Biochemist: What is the starting design, and how does it sit?

Structural biologist: It is an antibody Fv against a gammaproteobacterial 3-hydroxylacyl-ACP dehydratase. Every structure and binding verdict here comes from computation, not experiment.

Biochemist: The target sequence is: MLKHNEICNLIPHTGDMCLLDTVESWDAKKIVCLSNTHKKKNHPLRNSKGLPMLSLMEYGAQAMAVHGCLLADKEGLIMKEGYLAALRDIQITKGWLSDIESELKISAERIYAEKGNMIYTINVYARGKKLISGRATVISRFINRETIS

The starting Fv is: VH: EVQLQESGPSLVKPSQTLSLTCSVTGDSITKGRWSWIRKFPGNKLEYMGYIMRNNITFYHPSLKSRISITRDTSKNQHYLQLSSVTTEDTATYYCANPSLAYWGEGTLVTVSA VL: DIVLTQSPATLSVTPGDSVSLSCRASQSIDNELHWYQQKSHESPRLLIKYANKLLSGIPSRFSGSGSGTDFTLSINSVETEDFGMYFCQQSMSESLTFGGGTKLEIK

Structural biologist: Numbering runs sequentially along each chain. Antibody residues carry VH or VL; the rest are the target's. VH R33 pairs with D73, VL E32 with K74, and VL Y50 hydrogen-bonds to E75, all on a target helix. CDR-H2 rests against N9, L10 and L70, while CDR-L1 and CDR-L3 meet the stretch from W26 to K29.

Biochemist: Does VH G26L with VL E32S compromise predicted binding?

Structural biologist: Yes, severely, leaving no reliable pose. In CDR-L1, serine cannot reproduce VL E32's salt bridge to K74, a plausible cause. But VH G26, which grazes I148, also gains bulk, so the blame is uncertain.

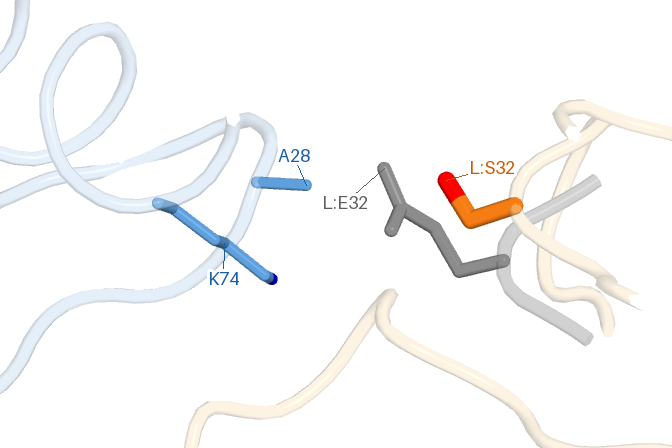
VL E32S near target A28 and K74, with the old side chain gray, the new orange and the target blue. Each close-up shows one of several predicted models, with close polar atoms joined by dashes; the text goes by what most predictions agree on, which may be fewer bonds.

Biochemist: Is VL S91Y with VL S93H a weaker or stronger partner?

Structural biologist: Far weaker, the model suggests, with no dependable placement. In CDR-L3, VL S91 bonds to K74 through its backbone and VL S93 brushes D27. Rings may crowd this close approach.

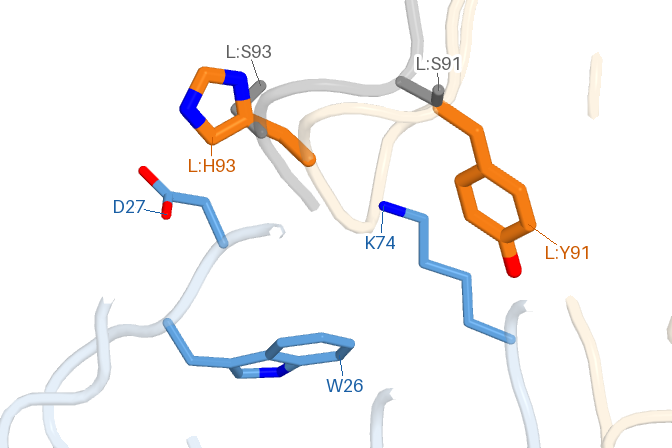
VL S91Y and S93H with target W26, D27 and K74.

Biochemist: True or false: VH R33Y with VL D30N changes predicted binding very little.

Structural biologist: False; it deteriorates sharply, and the pose becomes uncertain. Tyrosine cannot keep the CDR-H1 salt bridge to D73, and asparagine removes a negative charge beside K29. Either could matter.

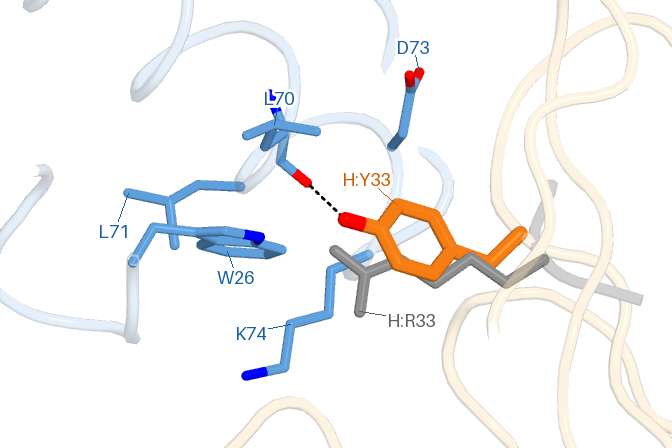
VH R33Y with target W26, L70, D73 and K74.

Biochemist: Does VH I56M with VL Y50W compromise the modelled binding?

Structural biologist: Yes, badly, and no trustworthy pose emerges. VH I56 lies against L10, and methionine changes that hydrophobic fit. In CDR-L2, tryptophan lacks the hydroxyl that probably bonds to E75.

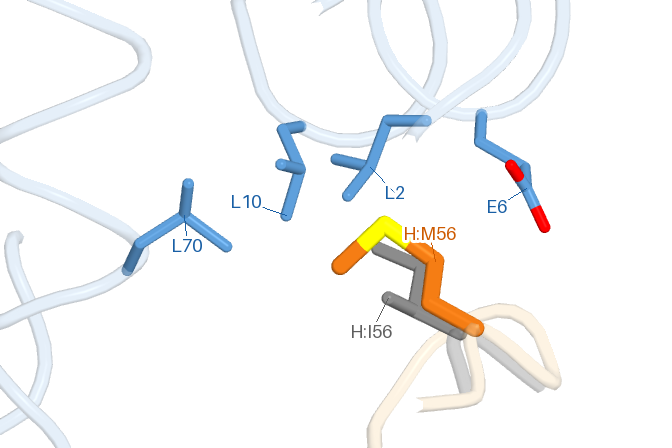
VH I56M, laid onto the earlier design's pose, with target L2, E6, L10 and L70.

Biochemist: Is VH Y102V alone weaker or stronger?

Structural biologist: Weaker, by prediction. Neither residue at this CDR-H3 position steadily touches the target, so contacts don't explain it. Perhaps tyrosine supports the loop.

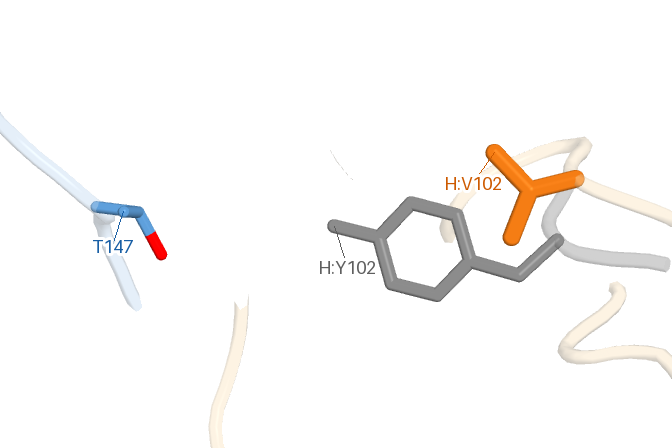
VH Y102V with target T147.

Biochemist: True or false: VH R33A, N55S and Y102H with VL K49Y change little.

Structural biologist: False; predicted binding falls steeply, without a credible pose. Only VH R33 has steady contacts to lose, and alanine offers little to D73 or K74. The other substitutions could act indirectly.

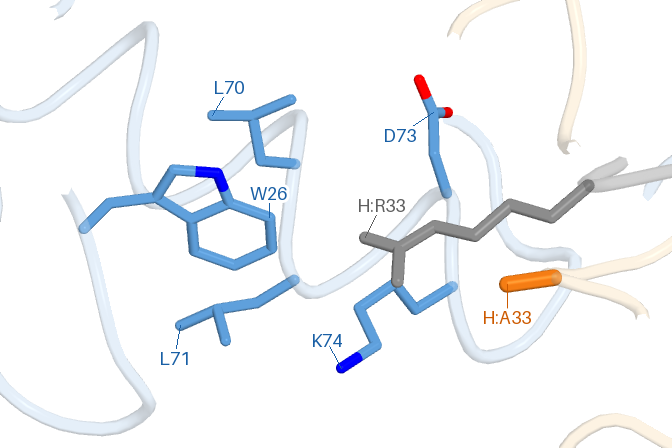
VH R33A with target L70, D73 and K74.

Biochemist: Does VH K31R compromise binding?

Structural biologist: No, it's a predicted improvement, and it replaces the starting design as the incumbent. This CDR-H1 residue keeps I78 and adds R145, with a hydrogen bond from its backbone. VH R53 also settles against L10. The broader contact probably helps.

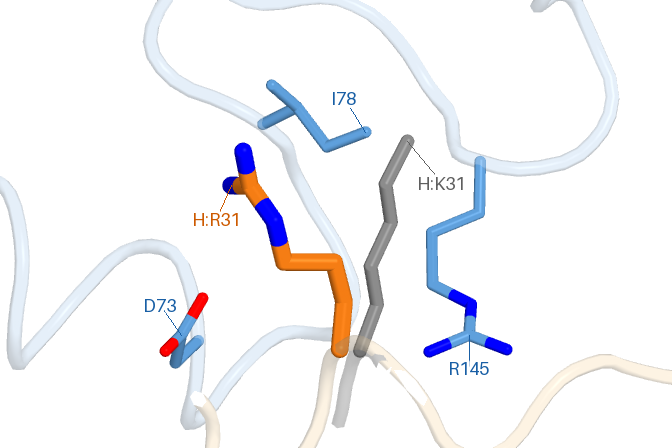
VH K31R with target D73, I78 and R145.

Biochemist: Is VH R33Q with VL S93R weaker or stronger than that incumbent?

Structural biologist: Weaker, it appears from the prediction. VH R33 now only leans on K74, as does glutamine. VL R93 gains a salt bridge to D27, but neighboring VL E94 loses its hydrogen bond to W26, possibly a poor trade.

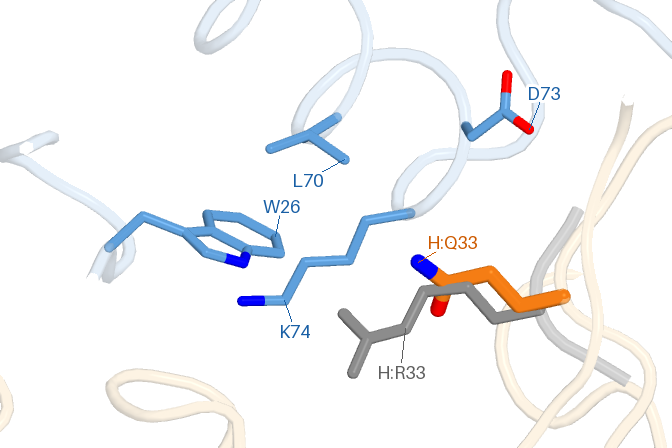
VH R33Q with target W26, L70, D73 and K74.

Biochemist: True or false: VH R33D with VH R53I changes little.

Structural biologist: False; computed binding drops heavily, with no settled pose. In the incumbent, VH R53 of CDR-H2 touches L10 and pairs with D73. Isoleucine removes that charge while aspartate brings an acid near D73, so repulsion is plausible.

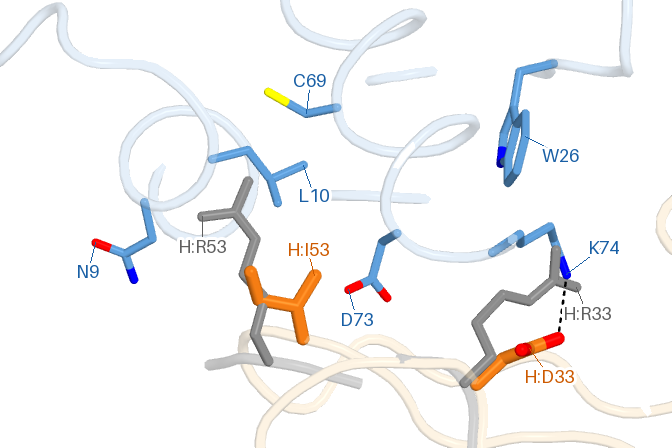
VH R53I and R33D with target L10, D73 and K74.

Biochemist: Do VH I29T, R31K and I56V with VL D30L compromise binding?

Structural biologist: Yes, greatly, in the model. VL L30 touches K29 but cannot form a salt bridge, and the shorter VH V56 loses L10. VH R53 trades its D73 bridge for a bond to L10's backbone, and VL M92 shifts from K29 to D27. VH position 29 stays out of contact. VH K31 keeps arginine's contacts, so those don't require arginine, and the lost bridges and packing are likelier culprits.

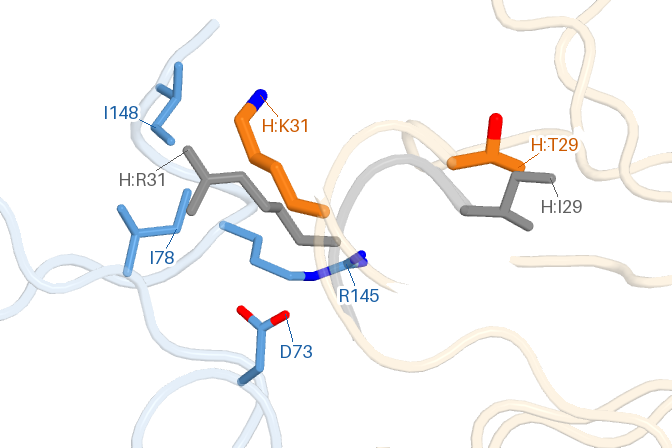
VH R31K and I29T with target I78, R145 and I148.

Biochemist: Is VL S91N with VL S93T weaker or stronger?

Structural biologist: Apparently neither, by prediction, so the incumbent stays. The backbone bond to K74 and the light touch on D27 persist. Modest polar side chains seem to fit here.

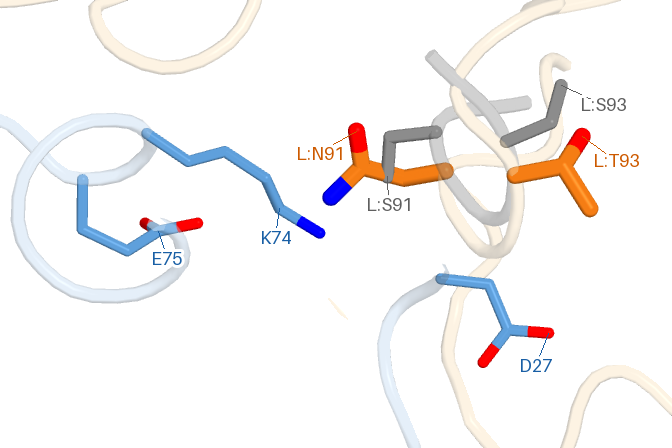
VL S91N and S93T with target D27, K74 and E75.

Biochemist: True or false: VH R33Q with VL L55E changes little.

Structural biologist: False; predicted binding improves, and both are carried forward. VH Q33 now lies against D73 as well as K74, bonding to L70's backbone and, backbone to backbone, with D73. VH P98 gains G76, though VH S99 loses a bond to K74. VL position 55, in CDR-L2, makes no steady contact either way. The same glutamine lost alongside VL S93R, so context seems to matter, and neither substitution earns sole credit.

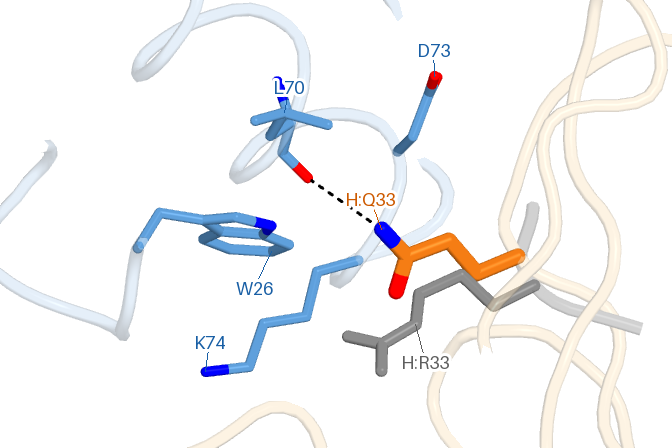
VH R33Q with target W26, L70, D73 and K74.

Biochemist: Does VH Y50F compromise binding relative to the new incumbent?

Structural biologist: Yes, the predicted loss is large, and the pose becomes unreliable. This CDR-H2 tyrosine only skims W26, which hardly explains it. Its hydroxyl, the only thing removed, may help organize the binding site.

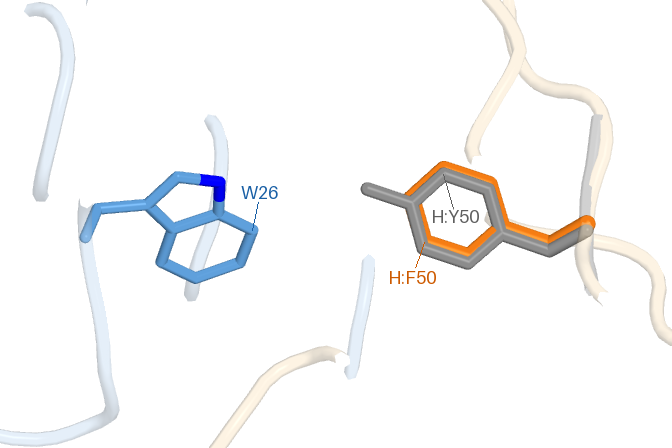
VH Y50F with target W26.

Biochemist: Is VL S93N with VL E94D weaker or stronger?

Structural biologist: Much weaker, the calculation suggests, with no convincing placement. VL position 93 only brushes D27, whereas VL E94 rests on W26 and hydrogen-bonds to it. Aspartate keeps the charge but may fall short.

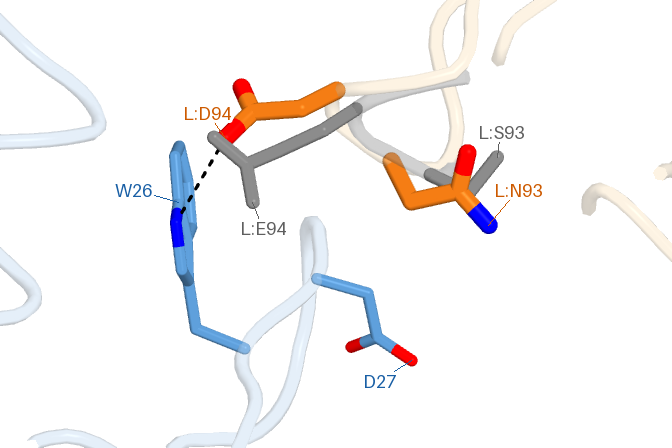
VL E94D and S93N with target W26 and D27.

Biochemist: True or false: VH N55G and S99G with VL M92F and S93R change little.

Structural biologist: False; modelled binding improves, making this the incumbent. In CDR-H3, VH G99 turns a glancing contact into a backbone-to-backbone bond with K74, perhaps because glycine permits a closer approach. VL F92 keeps methionine's contacts with D27, A28 and K29. VL R93 only grazes D27, VH position 55 remains uninvolved, and VH Q33 loses its L70 bond. No substitution is isolated.

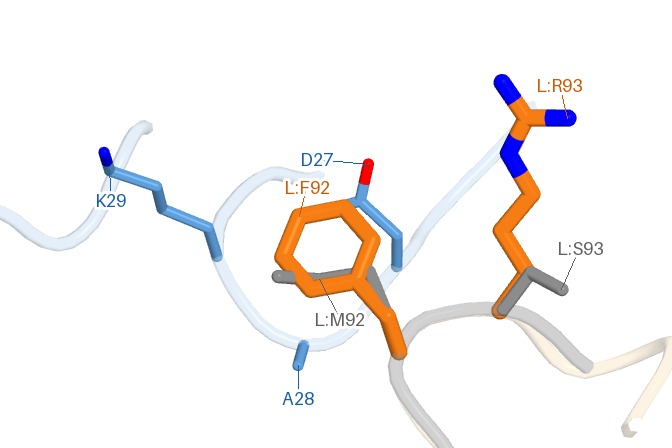
VL M92F and S93R with target D27, A28 and K29.

Biochemist: Does VH I29V with VL S95P compromise binding?

Structural biologist: No, it roughly matches the incumbent's prediction and isn't adopted. Neither position steadily contacts the target. VH N54 gains a bond to N9's backbone and VL R93 settles against D27, perhaps offsetting VL E94's lost bond to W26.

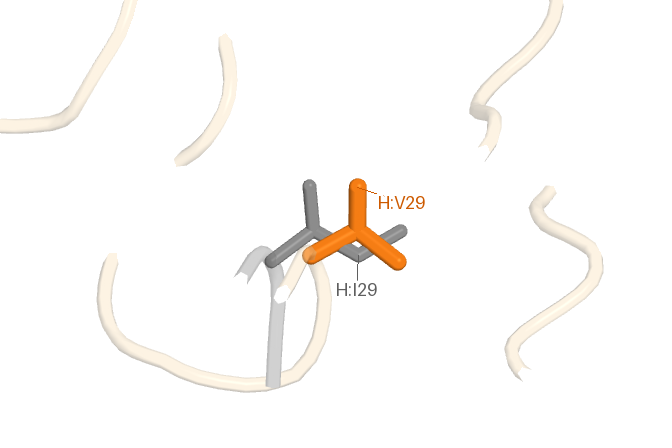
VH I29V, with no target residue close enough to draw.

Biochemist: Which design is best overall?

Structural biologist: The one carrying VH K31R, R33Q, N55G and S99G with VL L55E, M92F and S93R. Its modelled interface is confident, and its predicted binding is far better than the start's.

Its sequence is: VH: EVQLQESGPSLVKPSQTLSLTCSVTGDSITRGQWSWIRKFPGNKLEYMGYIMRNGITFYHPSLKSRISITRDTSKNQHYLQLSSVTTEDTATYYCANPGLAYWGEGTLVTVSA VL: DIVLTQSPATLSVTPGDSVSLSCRASQSIDNELHWYQQKSHESPRLLIKYANKLESGIPSRFSGSGSGTDFTLSINSVETEDFGMYFCQQSFRESLTFGGGTKLEIK

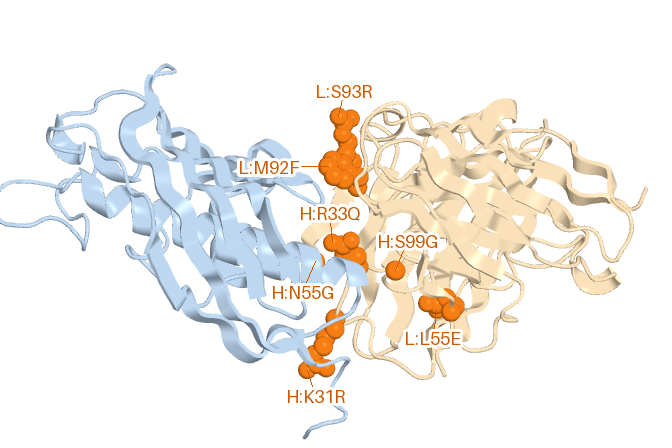
The final complex, target pale blue and binder pale orange, with side chains that differ from the start as orange spheres.

Biochemist: What does this target want from a binder?

Structural biologist: The predictions favor complementary charges and close backbone contact along the D73 to E75 helix. VH R53 pairs with D73, VL E32 with K74 and framework VL K49 with E75, which also bonds to VL Y50. Backbone bonds come from glutamine at VH 33, glycine at VH 99 and a modest polar residue at VL 91.

Around that center, they favor acids at VH 27 and VL 30 for R145 and K29, and arginine at VH 31 for I78 and E146. Hydrophobic side chains suit VH 52 against L70, VH 56 against L10 and VL 92 along D27 to K29, while glutamate at VL 94 reaches W26.

They argue against replacing VH Y50 with phenylalanine or VH Y102 with valine, despite those tyrosines' scant contact. Less certainly, since the substitutions came in groups, they disfavor removing the charges facing K29, D73 and K74, putting an acid at VH 33, adding bulk at VL 50 or VL 91, and shortening VH I56 or VL E94.